A binder to BUD32, a subunit of the EKC/KEOPS complex, faced a chemically mixed site. Nonpolar side chains lay among charged groups and exposed backbone, so covering the surface meant displacing water from polar atoms as well as greasy ones.

Target sequence: MPIYKASSRSALLAAFERCIEGHESLHRAGLLHRDISINNLMINEDDDNLSWPAFVIDLDLAIKESRKAASGARGKTGTRAFMAIGALLGEQHSFMHDLESFFWVLFWICIHYDGPDKDRAVPRFDKWNFMDTEELAVSKTGVISNEGDFRRIVDGNFTSYYQPLIPWINRLRKAVLPNGRRWEQEDRGLYARIREILQEAGKDPQVLAER

Starting minibinder, 94 residues: QSRRARRLFRLYIRFLEEVAKAADSADDDDDDGDDDAVKNALTEVDALYRRIKADDDDDDDEDRDLIDRIYRTARKLFEIFRELRRERRRRRRQ

Modelled complex:
Amino acid sequence: MPIYKASSRSALLAAFERCIEGHESLHRAGLLHRDISINNLMINEDDDNLSWPAFVIDLDLAIKESRKAASGARGKTGTRAFMAIGALLGEQHSFMHDLESFFWVLFWICIHYDGPDKDRAVPRFDKWNFMDTEELAVSKTGVISNEGDFRRIVDGNFTSYYQPLIPWINRLRKAVLPNGRRWEQEDRGLYARIREILQEAGKDPQVLAER
Amino acid sequence: QSRRARRLFRLYIRFLEEVAKAADSADDDDDDGDDDAVKNALTEVDALYRRIKADDDDDDDEDRDLIDRIYRTARKLFEIFRELRRERRRRRRQ
């Protein structure tokens, strides 16, 4: 099932962690997924024997990250609402963009879902699907660059169901967009940092509490 | 999710596990065994997909779309894995 149908906040976080672990495993094999989107993240809560009960499907150009032609040929891939800021601005594709996209997918879910599969319209962010590319990059930059501004936005726009995730989403923001800016140097350690944040969030009593 | 989509997803994950194991191996002495394991896992995915498509029961468009997406992803991943292995063999012979 799609990841936004996860049965609980902690199930959603565990699914994200497993998707990132799987992405890291494929990245070590020289494979990159360039289309991280809400519809490409799948979860199977019914089978405890899977090493990855959640994983990305619909792989797009998962060839060695050093292959520039593959990255350039697919500059306009996936849902724009989930594209990393640097990818929107034409940067050569990197696993760092994929990891930032996981942040945007989680951000989107927390704004648009007031429980498993309980979606709502939020016009301010719904228009991200239709904005001009450079305008969208500027809008996303404005959301994440100042911590006080980010906190105000998520406080006002996260659903009641996902309010407990706000401190953890802010920690993810700091990991993928250090100092409120795009990264300057690739760091494979980002996989571990994001997974640690998701693991800690899954143990938070506020996240575990029933609605 | 239908039982058929969940079963196909399980086989897909096993296939991914075999690809990851094969790709992480630094020892090229066992490449043929690793590649056979990857091919066998894909064969299981393909066999189940073919059985699902041969069944005339197409009750749920959402399940059909998911089943097709899983299969297409597995096939694409295998093509890319083969490309990586071809490059690895070429480099070793230099």
């Amino acid at each position: 099932m799609p990841i936004y149908k996860a049965s609980s906040r902690s199930a959603l976080l565990a699914a994200f962690e497993r998707c990132i672990e799987g992405h890291e495993s494929l990245h070590r094999a020289g494979l990159l997924h360039r289309d991280i989107s809400i519809n490409n993240l799948m979860i199977n809560e019914d089978d405890d024997n899977l090493s990855w009960p959640a994983f990305v499907i619909d792989l797009d150009l998962a060839i060695k990250e050093s292959r520039k032609a593959a990255s350039g040929a697919r500059g306009k891939t996936g849902t724009r609402a989930f594209m990393a800021i640097g990818a929107l601005l034409g940067e050569q594709h990197s696993f760092m963009h994929d990891l930032e996209s996981f942040f945007w997918v989680l951000f989107w879910i927390c704004i648009h879902y007031d429980g498993p599969d309980k979606d709502r319209a939020v016009p301010r962010f719904d228009k991200w699907n239709f904005m001009d590319t450079e305008e969208l990059a500027v809008s996303k930059t404005g959301v994440i660059s100042n911590e006080g501004d980010f906190r105000r936005i998520v406080d006002g726009n996260f659903t009641s169901y996902y309010q407990p995730l706000i401190p953890w989403i802010n920690r993810l923001r700091k990991a993928v967009l250090p100092n409120g800016r795009r990264w300057e140097q690739e760091d494979r350690g980002l996989y571990a940092r994001i997974r640690e944040i998701l693991q800690e969030a899954g143990k938070d009593p506020q996240v575990l509490a029933e609605r | 999710q239908s039982r058929r989509a969940r079963r196909l997803f399980r086989l897909y994950i096993r296939f991914l596990e075999e690809v990851a194991k094969a790709a992480d191996s630094a020892d090229d002495d066992d490449d043929d065994g690793d590649d056979d394991a990857v091919k066998n896992a894909l064969t299981e995915v393909d066999a189940l997909y073919r059985r699902i498509k041969a069944d005339d029961d197409d009750d749920d468009d959402e399940d059909r779309d998911l089943i097709d997406r899983i299969y297409r992803t597995a096939r694409k991943l295998f093509e890319i894995f083969r490309e990586l292995r071809r490059e690895r063999r070429r480099r070793r012979r230099q």

All structures were predicted, and every binding outcome was inferred from them, never measured. The binder met the site with its first and third helices. Each mutant was made from, and compared with, the incumbent, the best design so far. Residues below belong to the binder unless assigned to the target.

## Mutant 1: A23G

Ala23, in the first helix, rested against target Ala29. Removing its methyl group increased predicted affinity, and A23G was kept. Gly23 only grazed target Arg28 and Ala29, but Ala20 gained contact with target Ser25, and Glu83 formed a salt bridge with target Lys64. The smaller residue may have let the helices settle differently.

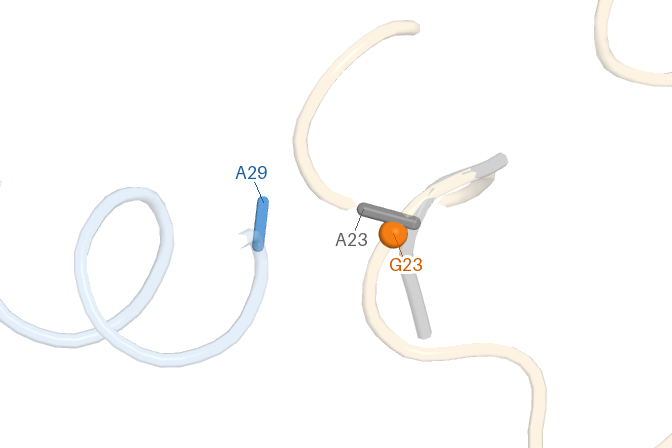
A23G beside target Ala29, with the old side chain in gray, the new residue in orange and the target in blue. Dashes in these pictures mark polar contacts in a single prediction; some don't hold up in repeat predictions, and the text doesn't count them.

## Mutant 2: R6S, F9Y, K76I

Arg6 brushed target Asn44, Phe9 lay against target Met42, Asn44 and Ala54, and Lys76 touched target Leu59 and Asp60, hydrogen-bonding to the latter's backbone. The mutant was a poorer predicted binder. No reliable pose emerged, so the cause remained unassigned.

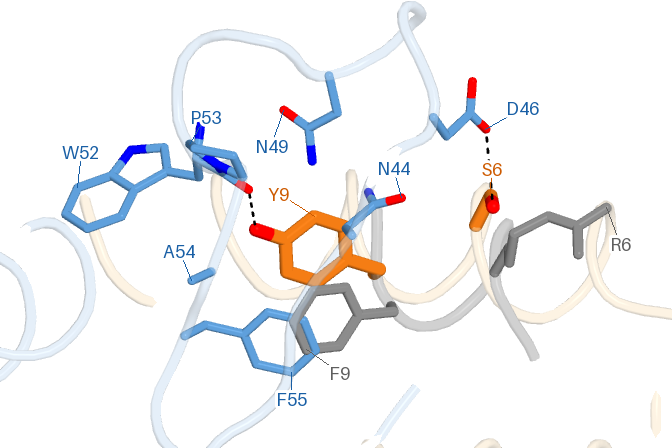
F9Y and R6S near target Asn44, Asp46, Ala54 and Phe55.

## Mutant 3: A20G, K76I

These substitutions replaced Ala20, which touched target Ser25, and the third helix's Lys76, beside target Leu59 and Asp60. Predicted affinity decreased sharply. Isoleucine could not supply lysine's hydrogen bond, but without a trustworthy model of the complex neither substitution could be blamed.

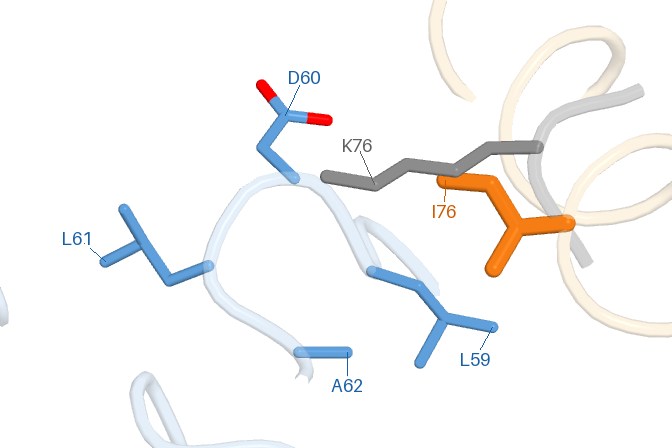
K76I beside target Leu59, Asp60, Leu61 and Ala62.

## Mutant 4: A5R, L16I, A20G, I80L

Ala5 had no steady partner, while Leu16 touched target Trp52 and Phe55, Ala20 target Ser25, and Ile80 target Leu31 and Lys64. A better predicted binder resulted, and all four substitutions were retained.

Ile16 now faced target Gly22 and Leu26, Gly20 skimmed target Ser25 and Arg28, and Asp24 gained a salt bridge to that arginine. Leu80 still met target Leu31, and Arg5 remained unengaged. Together the changes probably seated the first helix better against the target's helix.

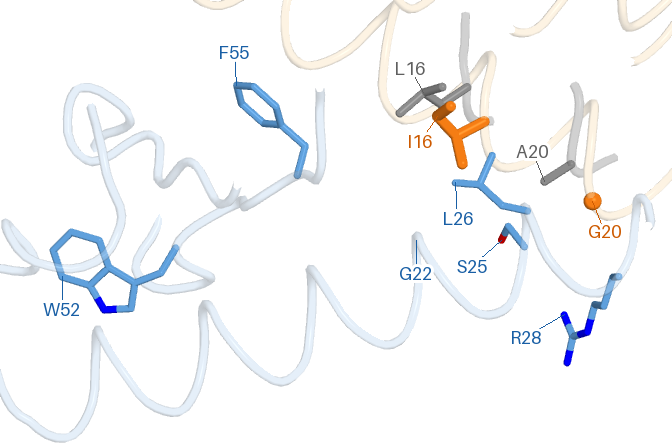
L16I and A20G with target Gly22, Ser25, Leu26, Arg28, Trp52 and Phe55.

## Mutant 5: L66F, K76L

In the third helix, Leu66 leaned on target Met42 and Lys76 on target Leu59. Substituting both gave a much poorer predicted binder. Phe66 still reached the methionine, whereas Leu76 held no steady contact. The rigid ring may have been too bulky, although its effect was not isolated.

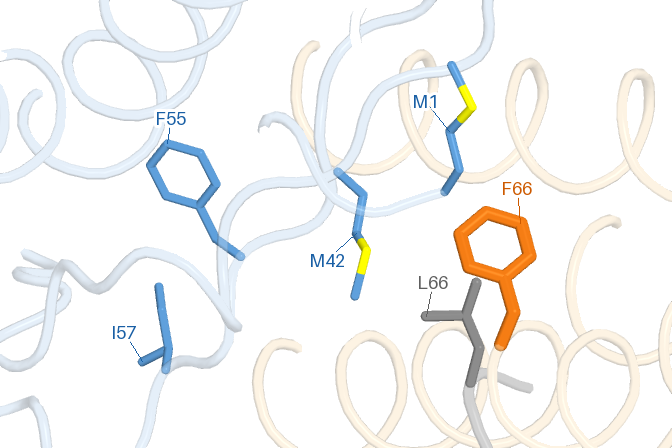
L66F among target Met1, Met42, Phe55 and Ile57.

## Mutant 6: R6K, I13V, L66V

Arg6 lay against target Asp46, Ile13 against target Phe55, and Leu66 against target Met42. With all three made smaller, predicted affinity increased and the mutant became the incumbent. Lys6 formed a salt bridge with target Asp46, Val13 touched target Pro53 and Phe55, and Val66 lost steady contact. The new ion pair or reduced crowding could have explained the gain.

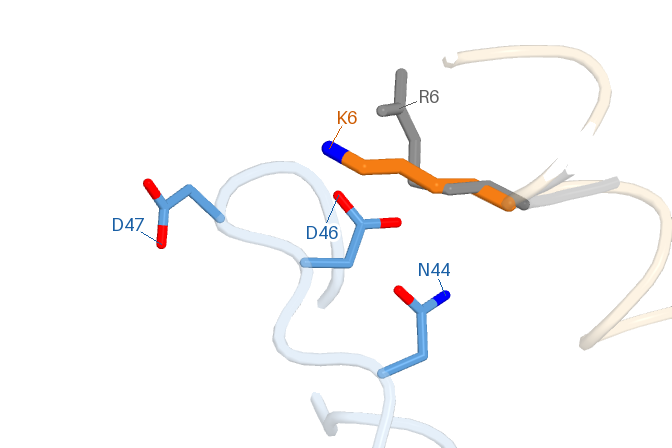
R6K near target Asn44, Asp46 and Asp47.

## Mutant 7: K6S, Y12I, E87Y

Lys6 and Glu87 made salt bridges with target Asp46 and Lys64, respectively. Tyr12 covered target Phe55 and Ile57 and hydrogen-bonded to the backbone of target Val56. The substitutions greatly decreased predicted affinity. Ile12 had no steady partner, Ser6 and Tyr87 made only glancing contacts, and Arg10 also lost its bridge to target Asp46. Removing ion pairs along with the ring and its hydroxyl probably weakened both helices' hold.

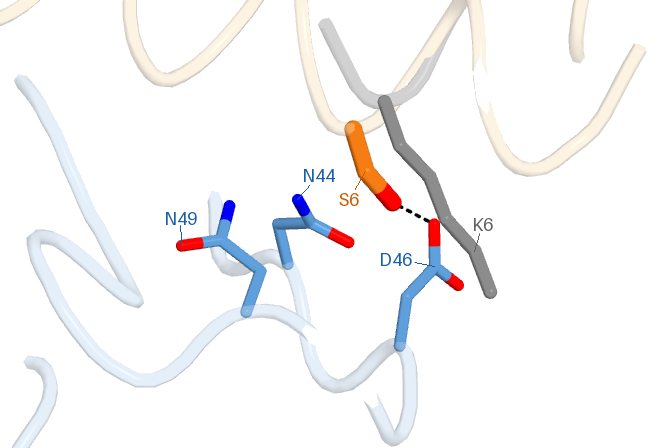
K6S near target Asn44, Asp46 and Asn49.

## Mutant 8: F9Y, V19A

Phe9 rested on target Asn44 and Phe55, while Val19 scarcely reached target Ala29. This pair of substitutions increased predicted affinity and was carried forward. Tyr9 and Ala19 kept the same partners, so the contacts did not explain the gain. Evidently F9Y, also present in mutant 2, was not harmful in every setting.

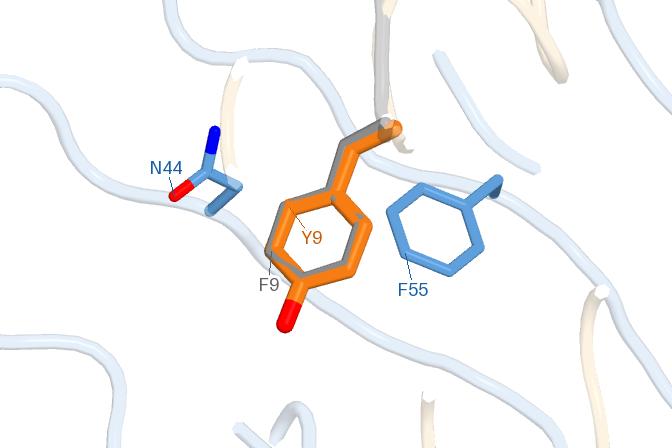
F9Y beside target Asn44 and Phe55.

## Mutant 9: Y9P, Y12K, A19P

Tyr9 touched target Asn44 and Phe55, Tyr12 engaged target Phe55 through Ile57, and Ala19 grazed target Ala29. The mutant was a far poorer predicted binder and could not be placed with confidence. Proline lacks a backbone amide hydrogen, so the prolines probably disturbed the first helix just as its interfacial rings were removed.

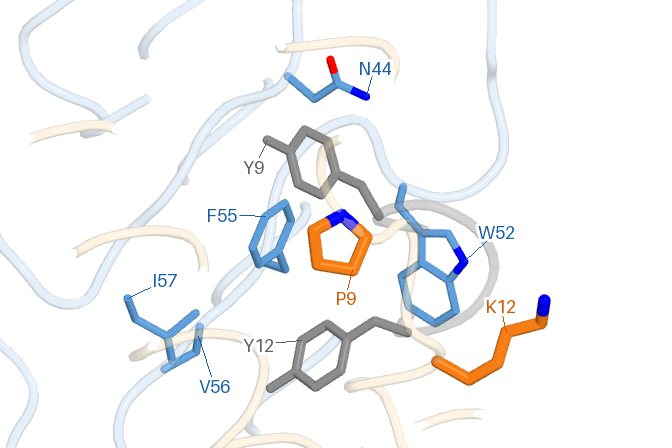
Y12K and Y9P with target Asn44, Phe55, Val56 and Ile57.

## Mutant 10: K6Y, I70F, T73D

Lys6 paired with target Asp46, and Ile70 touched target Phe55. Thr73 contacted target Ile57 and Leu59 and hydrogen-bonded to the backbone of target Asp58. A large decrease in predicted affinity followed, with no dependable pose. Plausible causes included the lost ion pair, crowding by Phe70, and a carboxylate placed beside target Asp58.

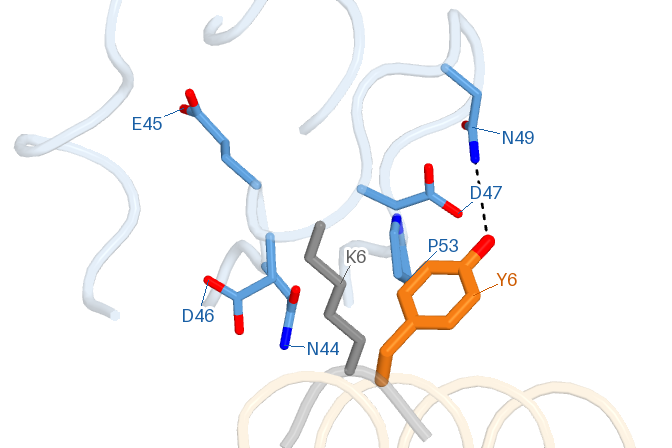
K6Y near target Asn44, Glu45, Asp46 and Asp47.

## Mutant 11: I70V, T73S, L77V

Three side chains each lost a carbon: Ile70 on target Phe55, Thr73 along target Ile57 through Leu59, and Leu77 among target Leu26, Leu31 and Leu59. Predicted affinity increased, making this the incumbent.

Both valines kept their predecessors' partners. Ser73 released target Leu59 but preserved the hydrogen bond to the backbone of target Asp58, and Leu80 gained target Ala62. A slimmer face may have let the third helix fit more comfortably.

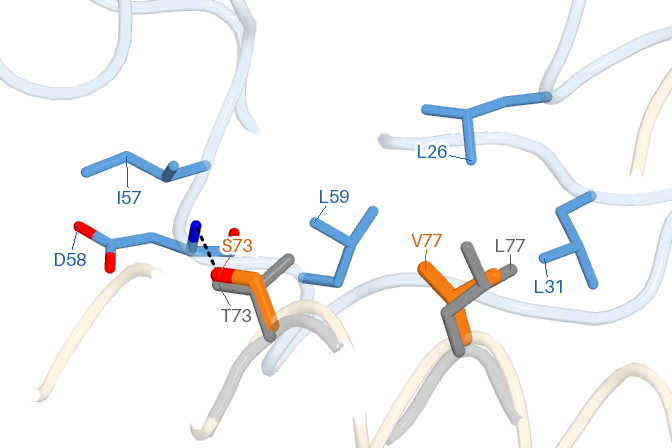
L77V and T73S with target Leu26, Leu31, Ile57, Asp58 and Leu59.

## Mutant 12: K39N

Lys39, in the second helix, had no lasting contact with the target. Predicted affinity was essentially unchanged, and the incumbent stayed. Asn39 was equally unengaged, as suited a position outside the interface.

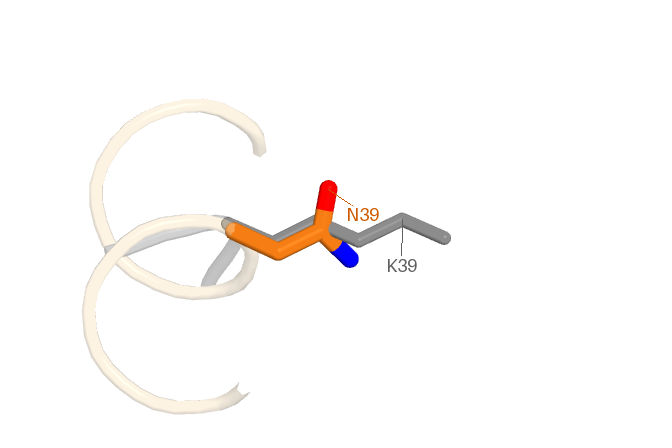
K39N, with no target residue near enough to be drawn.

## Mutant 13: Y9I, G20H, E83Y

Tyr9 met target Asn44 and Phe55, Gly20 skimmed target Ser25, Arg28 and Ala29, and Glu83 paired with target Lys64. The result was a much poorer predicted binder with no credible pose. Histidine may have lacked room against the target's helix, though losing the Tyr9 ring or the salt bridge could also have mattered.

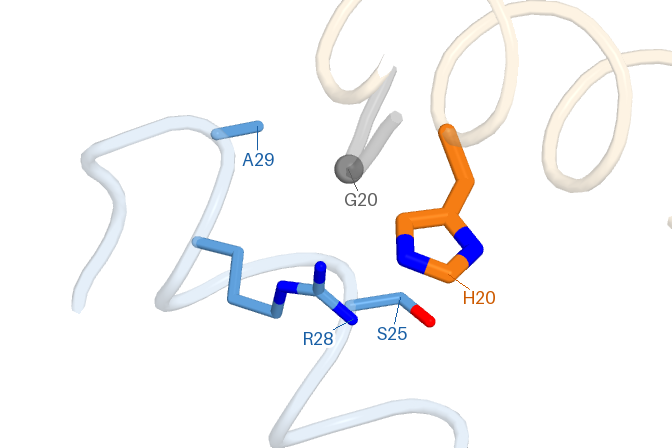
G20H beside target Ser25, Arg28 and Ala29.

## Mutant 14: V66I, F78Q, L80R, L84I

Val66 brushed target Met42, and Phe78 had no steady partner. Leu80 touched target Leu31 and Ala62, and Leu84 target Gly30 and Lys64. Predicted affinity held about level, so nothing was adopted. Ile66 engaged the methionine, Arg80 kept target Leu31, Ile84 kept both partners, and Glu83 lost its salt bridge. Gains and losses may have cancelled.

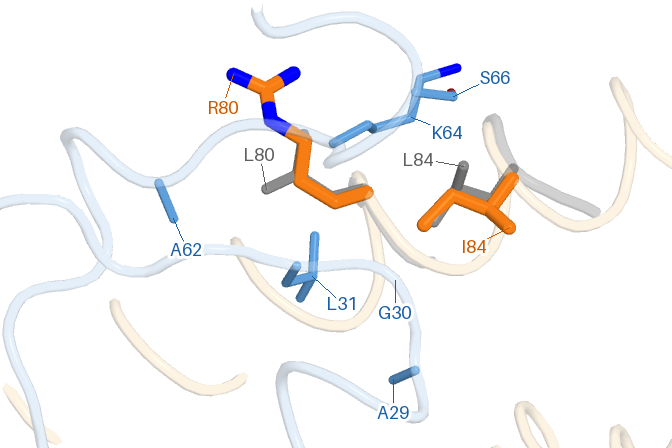
L84I and L80R near target Gly30, Leu31, Ala62 and Lys64.

## Mutant 15: Y9I, A19G, L80F

Tyr9 lay on target Asn44 and Phe55, Ala19 near target Ala29, and Leu80 on target Leu31 and Ala62. Predicted affinity decreased steeply. Ile9 exchanged target Asn44 for target Trp52, Phe80 spread across target Ala29 through Leu31, and Lys6, Ser73 and Lys76 lost contacts. Both mutants carrying Y9I fared badly, suggesting, without proving, a need for the ring.

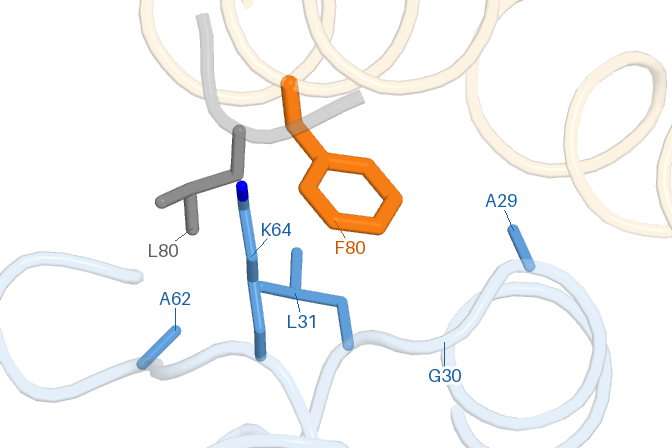
L80F among target Ala29, Gly30, Leu31 and Ala62.

## Mutant 16: K21Q, K76I

Lys21 made no steady contact, while Lys76 touched target Leu59. Their replacement yielded a poorer predicted binder. Ile76 retained that contact, but Ser73 shifted from target Ile57 to target Leu59, and Val77 lost target Leu26 and Leu31, hinting that the third helix had slipped.

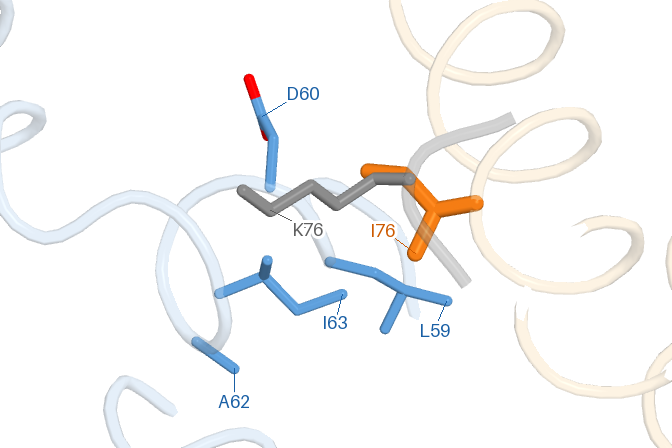
K76I with target Leu59, Asp60, Ala62 and Ile63.

## Mutant 17: D24I, R69H, K76R

Asp24 paired with target Arg28, and Lys76 touched target Leu59. Arg69 lay on target Ile57, formed a salt bridge with target Asp58 and hydrogen-bonded to the backbone of target Asn39. Predicted affinity decreased. Ile24 and Arg76 kept their neighbours, and His69 hydrogen-bonded to target Asp58, but both salt bridges and the backbone bond disappeared, a likely source of the loss.

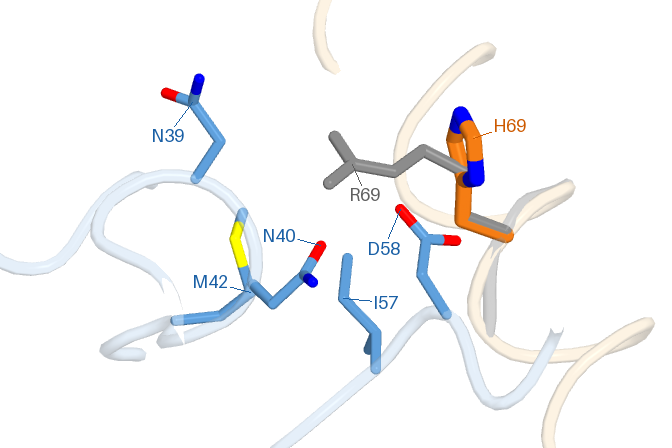
R69H near target Asn39, Asn40, Ile57 and Asp58.

## Mutant 18: R10D, K76I

Arg10 formed a salt bridge with target Asp46, and Lys76 rested on target Leu59. Predicted affinity hardly moved, and the incumbent stood. Asp10 had no steady partner, while Ile76 touched target Leu59 and Asp60. The bridge appeared dispensable or compensated, and K76I alone seemed insufficient to explain the earlier decreases.

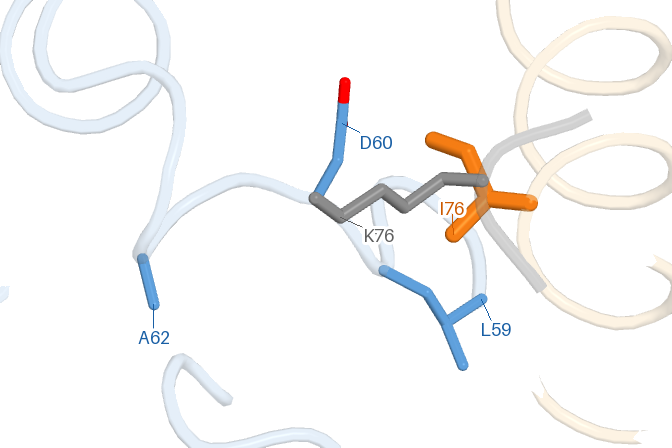
K76I beside target Leu59, Asp60 and Ala62.

## The resulting interface

Mutant 11 was the best design overall, a far better predicted binder than the start, with a confidently modelled interface. It carried A5R, R6K, F9Y, I13V, L16I, V19A, A20G, A23G, L66V, I70V, T73S, L77V and I80L.

Final sequence: QSRRRKRLYRLYVRFIEEAGKAGDSADDDDDDGDDDAVKNALTEVDALYRRIKADDDDDDDEDRDVIDRVYRSARKVFELFRELRRERRRRRRQ

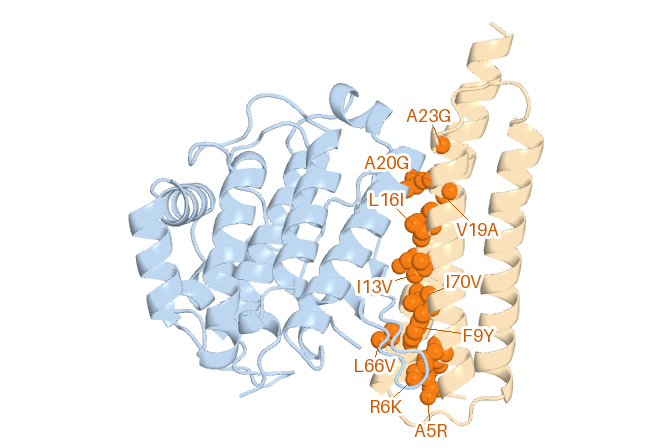
The final complex, with the target pale blue, the binder pale orange and side chains that differ from the start as orange spheres.

The predictions favored aromatic rings at binder positions 9 and 12 and compact aliphatic residues at 13 and 70, all gathered around target Phe55. Aliphatic residues at 16, 77 and 80 covered the patch formed by target Leu26, Leu31 and Leu59. Tyr12, Arg69 and Ser73 supplied hydrogen bonds to the target's backbone. Complementary charges surrounded this core: basic residues near target Asp46 and Asp58, Asp24 against target Arg28, and Glu83 and Glu87 against target Lys64.

Small residues were favored at binder positions 19, 20 and 23, facing the target's helix, although only the preference at 23 was isolated. On the evidence of combined substitutions, the predictions favored avoiding proline in the first helix, rings at 20, 66 or 70, a carboxylate at 73, and the loss of either interfacial tyrosine or of several salt bridges at once.